Biochemist: Which surface of the target does this minibinder cover? The target is tropinone reductase I from Mesangiospermae, possibly just one domain of it, and the binder has 91 residues.

Target: MRWSLEGKTALVTGGSRGIGHAIVEELAKFGAIVHTCCRKESELEKCLEKWKKKGFKVTGSVCDVSQGDQREKLMEAVSSIFQGKLNILVSLMI

Starting binder: EVKYIKYKNIEIEIKKIKSEEDLKKEVGDYLGLPTKEKYKEKDKDKNKVHVDVLVIPGKYYIKLLLPKPSSEEEIKEKAVLLVKEIPKLLN

The predicted pose of the binder on its target:
């Protein structure tokens, strides 16, 4: 790849389906460390298992981003995982 | 400083955000999770999908405006296009 995101951190909301899922995969292919979220635990677990098998560095939280308290918990998790350093935020609400 | 890129039926706007106040205006709350009201306001444009990307070290805002994808190939193509732009802003 000509471009690299090695060592960069990303949060992608809604990464279990559609364009969010594709964005997670492309960021990880470019070397980014990605955290994502979705509303359904079963969908998240399936995606995380698939990405682990591909060697992608992806973590996830169950989160309904329309709910402010859940967004706060998401950002606490993101801060903990990335040690306060977030480089890229992808926000997707369809 | 605003850059516009058109590729097929995709519109990409890249904007460097000069202040926290401007960032909030473009993407809702500080640190970038958009409010539900922002996307409700754009419901008139039902055939389009908005993807907001913040590149935080330089405070760049990338807005991707695309028609609703009809296939997984279109979804992947649009995701690749977006992700290729991000490294250019970080380096």
């Amino acid at each position: 790849m000509r471009w690299s995101l090695e060592g960069k951190t990303a949060l992608v909301t809604g990464g279990s389906r559609g364009i969010g899922h594709a964005i997670v995969e492309e960021l990880a292919k470019f070397g980014a460390i990605v955290h994502t979220c979705c509303r359904k635990e079963s969908e998240l677990e399936k995606c995380l298992e698939k990405w682990k098998k591909k060697g992608f560095k992806v973590t996830g939280s169950v989160c309904d981003v329309s709910q402010g308290d859940q967004r706060e918990k998401l950002m606490e998790a993101v801060s903990s995982i990335f040690q306060g350093k977030l480089n890229i935020l992808v926000s997707l609400m369809i | 400083e605003v850059k516009y890129i058109k590729y097929k039926n995709i519109e990409i706007e890249i904007k460097k955000i000069k202040s926290e106040e401007d960032l909030k205006k473009e993407v809702g709350d500080y640190l970038g999770l958009p409010t539900k009201e922002k996307y409700k306001e754009k419901d008139k444009d039902k055939n389009k999908v908005h993807v907001d990307v913040l590149v935080i070290p330089g405070k760049y805002y990338i807005k991707l405006l695309l028609p609703k994808p009809s296939s997984e190939e279109e979804i992947k193509e649009k995701a690749v296009l977006l992700v290729k732009e991000i490294p250019k802003l970080l380096n």

Structural biologist: It covers a strand edge and the largely hydrophobic surface beside it. The binder's third strand pairs with the target backbone at N87, L89 and S91. Its third helix lies along the target helix bearing I19, I23 and F30 and reaches target W3, while a binder loop meets target R71. Every structure and outcome here is computed, not measured.

Biochemist: The opening round is P87->V. How does it fare?

Structural biologist: It ties with the start in silico, so the start remains the running best. Valine should suit a helix better than proline, but both touch target W3, L5 and F30, and no advantage emerges.

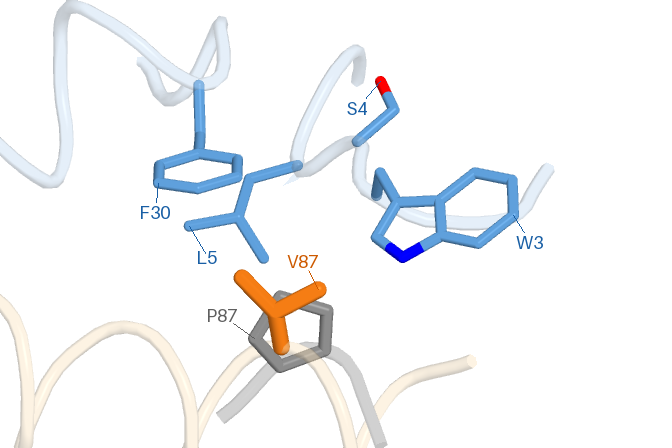
P87->V near target W3, L5 and F30, with the old side chain gray, the new one orange and target residues blue. The close-ups each come from a single predicted structure, whose polar contacts are dashed; a bond that most other predictions lack is treated as absent in the text.

Biochemist: And next door, K88->F?

Structural biologist: That underperforms in silico and is dropped. The ring rests against target W3, which the lysine only grazes, so the contacts don't explain the decline.

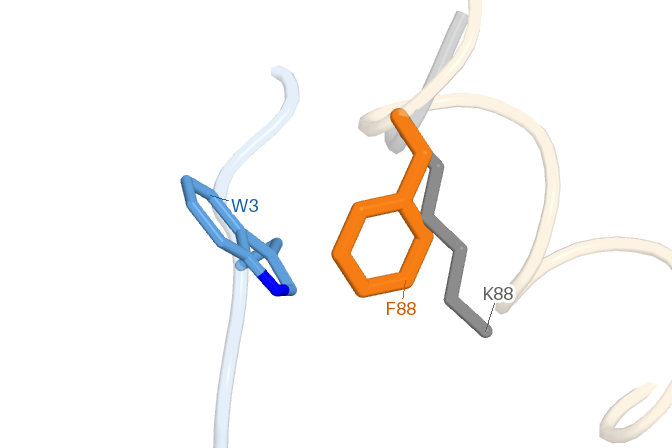
K88->F beside target W3.

Biochemist: What about L33->F/P87->I?

Structural biologist: The pair outperforms the start in silico and becomes the running best. In the binder loop, leucine meets only target R71, whereas phenylalanine also reaches T13, L74 and M75. Isoleucine keeps target W3, L5 and F30, and nearby binder K88 and N91 pick up target M1 and the R2 backbone, respectively. Fuller hydrophobic coverage may help, but neither replacement can take the credit alone.

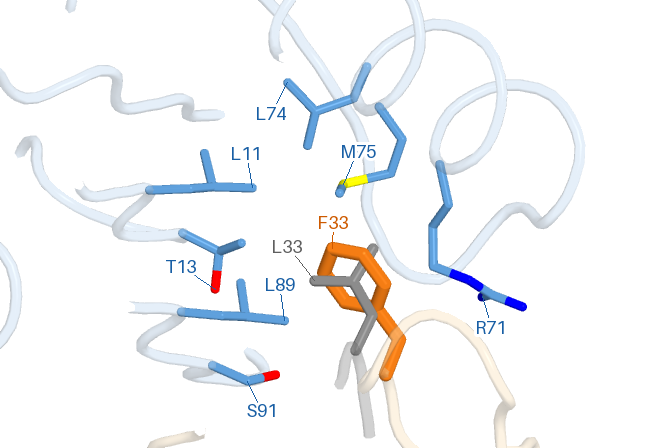
L33->F among target T13, R71, L74 and M75.

Biochemist: From there, what does D29->E/F33->Y do?

Structural biologist: By the model, binding is about equally likely, and the running best stays. Binder position 29 loses its salt bridge to target R71, while the ring at 33 trades its earlier partners for target L89.

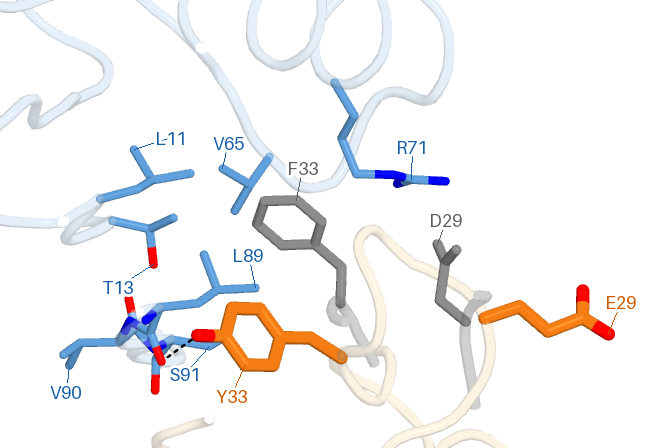
D29->E/F33->Y with target T13, R71 and L89.

Biochemist: How does the round with K42->Y/G58->T go?

Structural biologist: This design is more likely to bind, by the model, and both replacements carry forward. Neither binder site, 42 in the second helix or 58 in a loop, touches the target consistently before or after. An effect on the binder's own fold is possible, but the contacts offer no explanation.

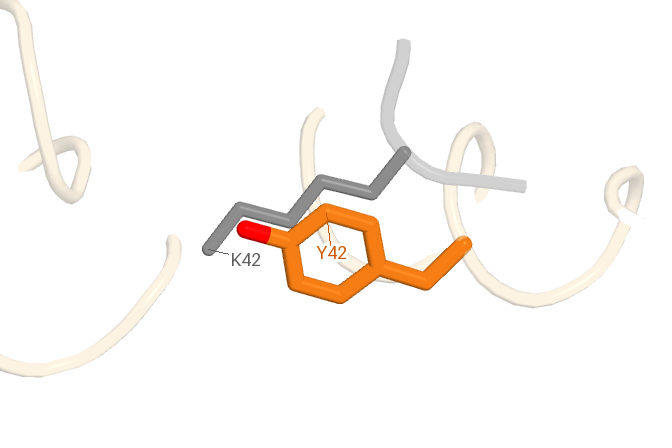
K42->Y, with no target residue close enough to be drawn.

Biochemist: And F33->Y/I56->L?

Structural biologist: It comes out level in silico and isn't kept. Tyrosine retains target R71 but exchanges M75 and L89 for V65 and S66. Leucine, just past the binder's pairing strand, gives up target L86 while preserving the backbone hydrogen bond to N87.

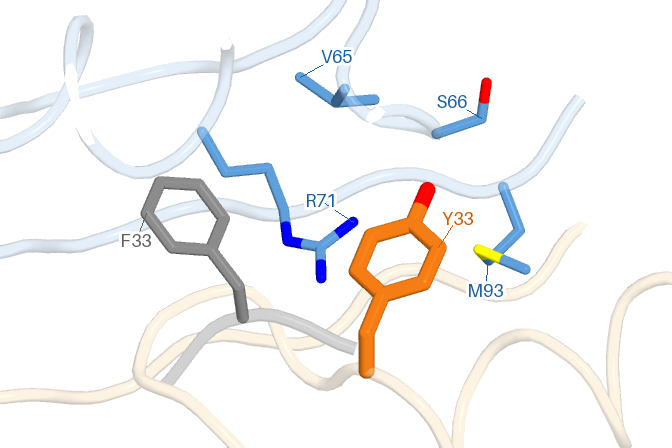
F33->Y near target V65, S66 and R71, with the old binder laid onto the new pose.

Biochemist: What of L54->F, within that strand?

Structural biologist: The model sees no real difference, so leucine stays. Both residues bond to target L89 backbone to backbone, an interaction that needs no particular side chain.

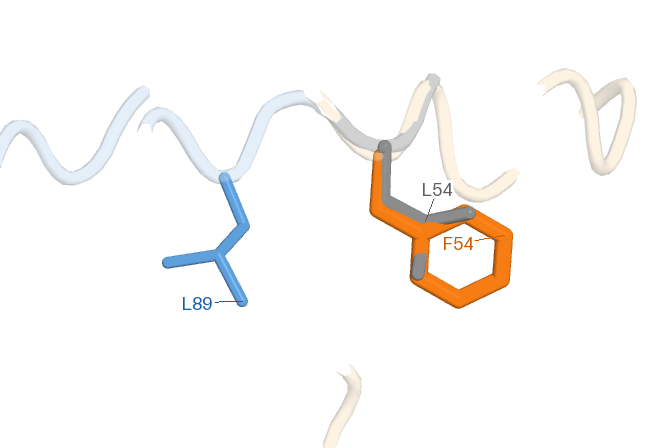
L54->F beside target L89.

Biochemist: In the third helix, how about I86->V/I87->Q?

Structural biologist: It underperforms the running best in silico. Valine still meets target I88. Glutamine keeps target W3 and L5 and hydrogen-bonds to the W3 backbone, but both it and binder V83 lose target F30. A polar side chain may suit this greasy patch poorly, though the smaller valine could contribute.

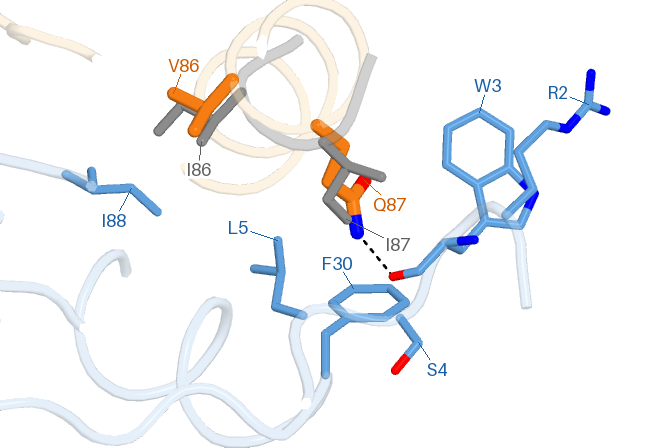
I86->V/I87->Q with target W3, L5, F30 and I88.

Biochemist: What comes of Y39->F/D52->I?

Structural biologist: A draw in silico, so neither is adopted. Either ring at binder position 39 leans on target M93. Isoleucine keeps the strand's backbone bond to target S91 and also reaches M93, but contacts shift elsewhere, with binder F33 losing target L89.

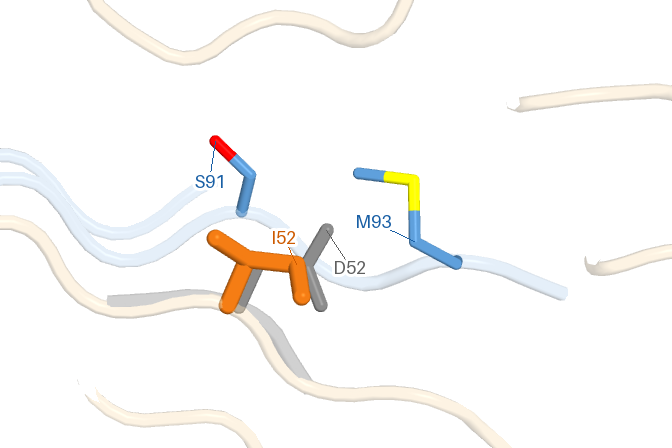
D52->I beside target S91 and M93.

Biochemist: And the round with F33->G/I56->V?

Structural biologist: By the model, it is less likely to bind. Glycine gives up the ring's contacts with target R71, M75 and L89, whereas valine preserves those with target L86 and N87. The missing ring is the likelier cause, though it isn't tested alone.

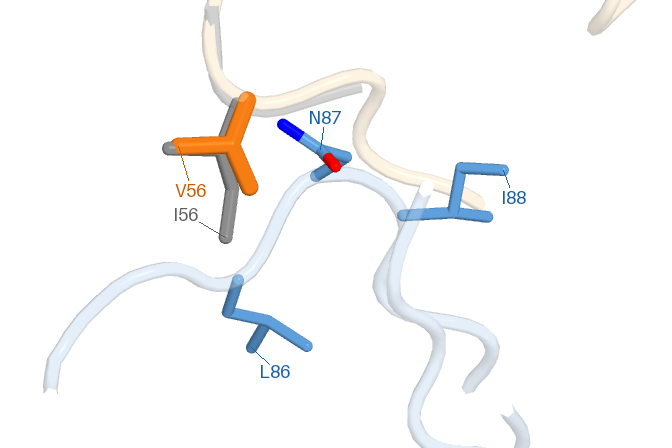
I56->V with target L86, N87 and I88.

Biochemist: How does V49->I compare?

Structural biologist: It matches the running best in silico without displacing it. Valine in this binder strand only skims target I19, L92 and I94, and isoleucine only skims I19, so the extra carbon seems to add little.

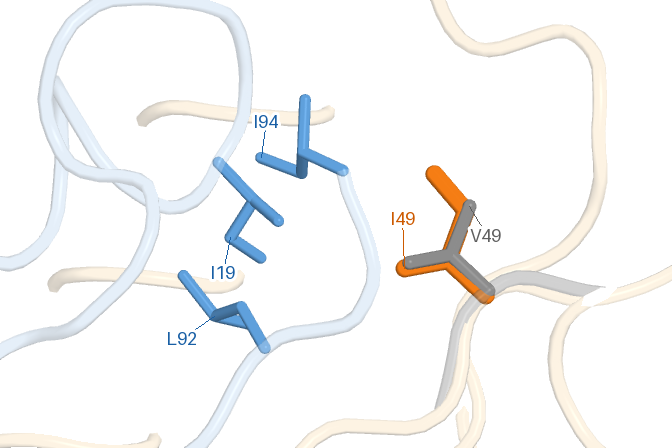
V49->I near target I19, L92 and I94.

Biochemist: What happens with K78->A?

Structural biologist: It outperforms the running best in silico by a wide margin and takes its place. Both residues, in the binder's third helix, hardly reach target I19, so direct contact doesn't account for it. Alanine favors helices, and removing a long, charged chain beside a hydrophobic surface may help, but that is inference.

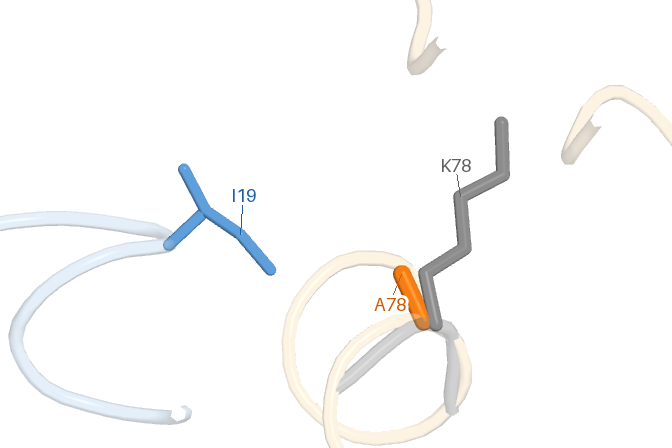
K78->A near target I19.

Biochemist: On that background, what about D29->E alone?

Structural biologist: This replacement underperforms in silico. The salt bridge to target R71 disappears, and binder L31 loses target R71 and E72. Since the charge is unchanged, aspartate's shorter reach may fit this loop better. Glutamate is tolerated in the earlier pairing with F33->Y, so the cost seems to depend on context.

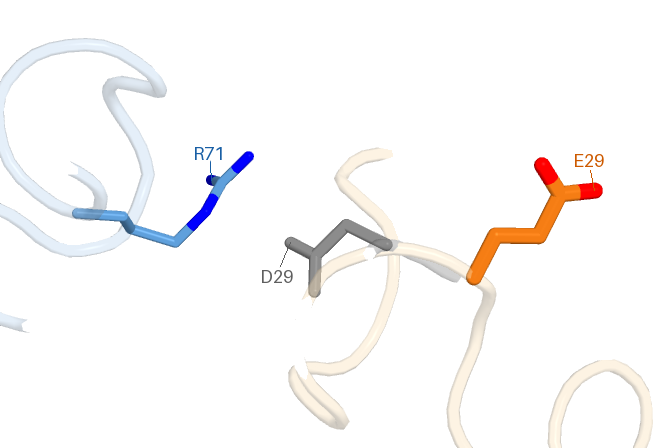
D29->E beside target R71.

Biochemist: And L31->E, in the same loop?

Structural biologist: Binding becomes less likely, by the model. Leucine lies against target R71, E72 and M75, while glutamate merely brushes M75, and binder D29 loses its salt bridge. A negative charge near target E72 is probably a poor substitute for that nonpolar contact.

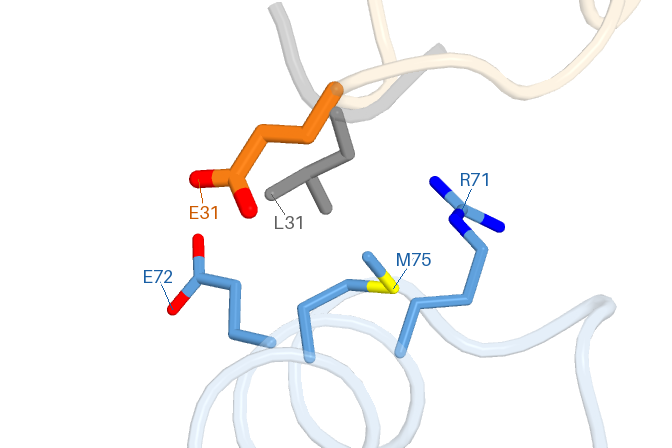
L31->E with target R71, E72 and M75.

Biochemist: Where does F33->W/K84->Q land?

Structural biologist: In silico, it underperforms. Glutamine keeps the lysine's contact with target W3. Tryptophan loses target L89 and adds L11, T13, V65 and L74, but binder D29 and L31 both let go of target R71. The larger ring may win its contacts at its neighbors' expense.

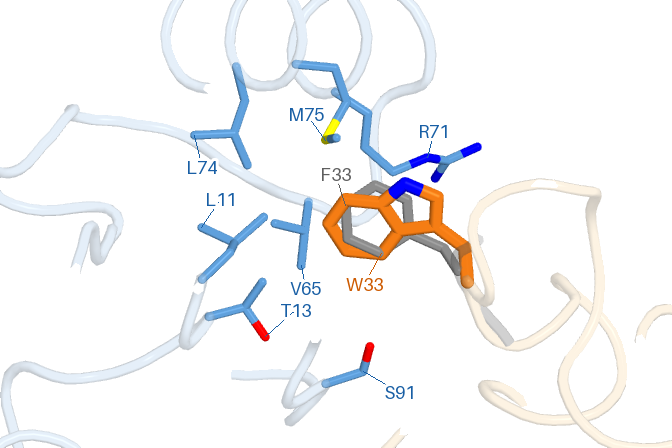
F33->W among target L11, T13, V65, R71, L74 and M75.

Biochemist: What does the round with V83->S/K88->W show?

Structural biologist: That variant is less likely to bind, by the model. Valine nestles against target E26, L27 and F30, which the small, polar serine scarcely reaches. Tryptophan loses the lysine's contacts with target M1 and W3. Either loss along the binder helix could be responsible.

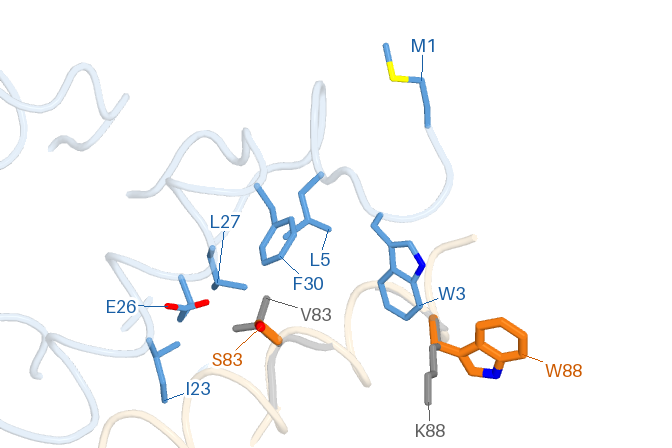
V83->S/K88->W with target M1, W3, E26, L27 and F30.

Biochemist: How about F33->L/V80->I?

Structural biologist: The pair underperforms in silico. Leucine keeps the ring's partners and adds a hydrogen bond from its backbone to target R71, and isoleucine stays on target E26. Binder L31, however, loses target R71 and E72. A disturbed loop is plausible, but the two replacements can't be separated.

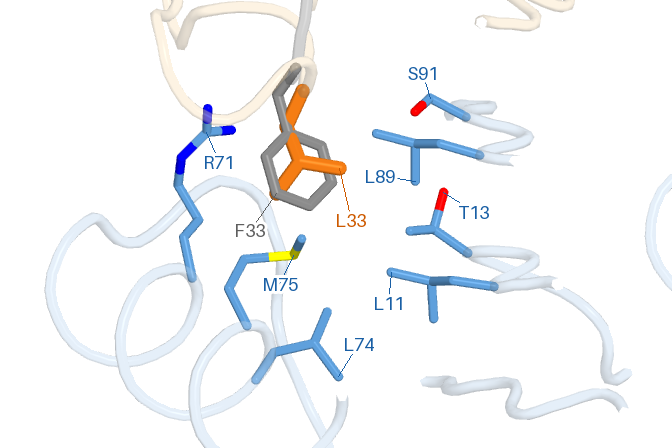
F33->L among target R71, M75 and L89.

Biochemist: And Y42->I/V49->F?

Structural biologist: The model rates it less likely to bind. In the running best, binder Y42 now rests on target M93, a contact that isoleucine mostly gives up. Phenylalanine engages target I19, but binder L66 loses that same residue, so the ring may simply displace an existing contact.

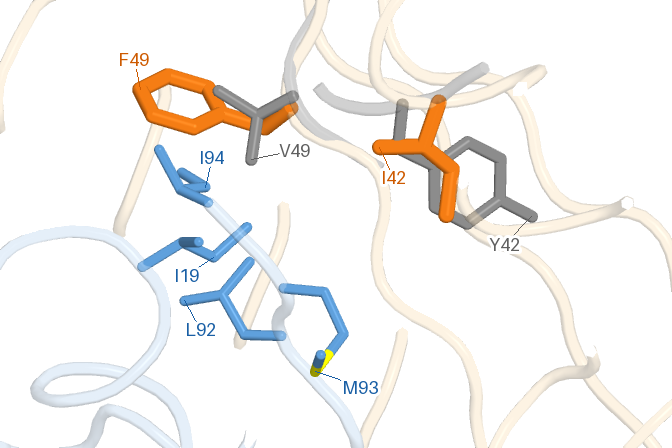
Y42->I/V49->F with target I19, L92, M93 and I94.

Biochemist: What is the result for A78->K/A79->G?

Structural biologist: It underperforms heavily in silico. Lysine, still only grazing target I19, reverses the earlier large gain. Glycine loses alanine's snug fit against target A22 and I23 and may loosen the binder helix, though its separate cost is unknown.

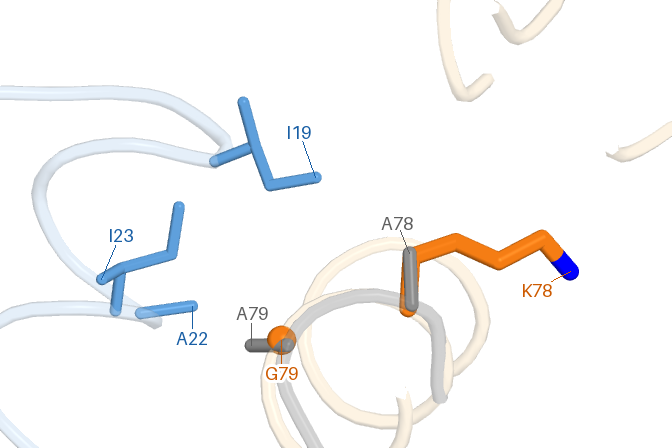
A78->K/A79->G near target I19, A22 and I23.

Biochemist: Which design ranks highest overall?

Structural biologist: The one carrying L33->F/K42->Y/G58->T/K78->A/P87->I. It far outperforms the start in silico, and its interface is predicted with confidence.

Its sequence: EVKYIKYKNIEIEIKKIKSEEDLKKEVGDYLGFPTKEKYKEYDKDKNKVHVDVLVIPTKYYIKLLLPKPSSEEEIKEAAVLLVKEIIKLLN

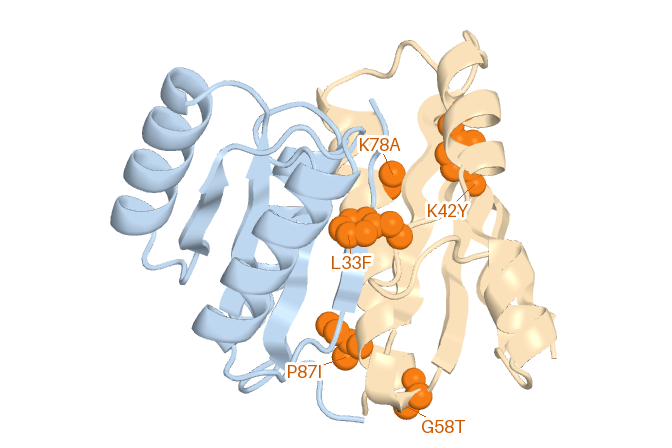
The whole final complex, with the target pale blue, the binder pale orange and side chains that differ from the start as orange spheres.

Biochemist: So what does this target want from a binder?

Structural biologist: The predictions favor a paired strand flanked by hydrophobic contacts. Binder positions 52, 54 and 56 bond through their backbones to target S91, L89 and N87, and those bonds survive every side chain tried there.

Along the binder helix, they favor compact nonpolar residues: A79 against target A22 and I23, V83 against target L27 and F30, and I87 against target W3, L5 and F30. Those preferences come largely from paired replacements. The clearest single result is alanine over lysine at binder position 78, despite its slight contact.

In the binder loop, the favored set is aspartate at 29 for the salt bridge to target R71, with leucine at 31 and phenylalanine at 33 covering target R71 and M75. Binder aromatics at 39 and 42 cover target M93.

The predictions argue against polar residues at binder positions 31, 83 and 87, and against glycine at 33 or 79, though of these only the change at 31 is isolated. They also discourage bulk for its own sake: designs with tryptophan at 33, or phenylalanine at 49 or 88, gain local contacts yet underperform in silico.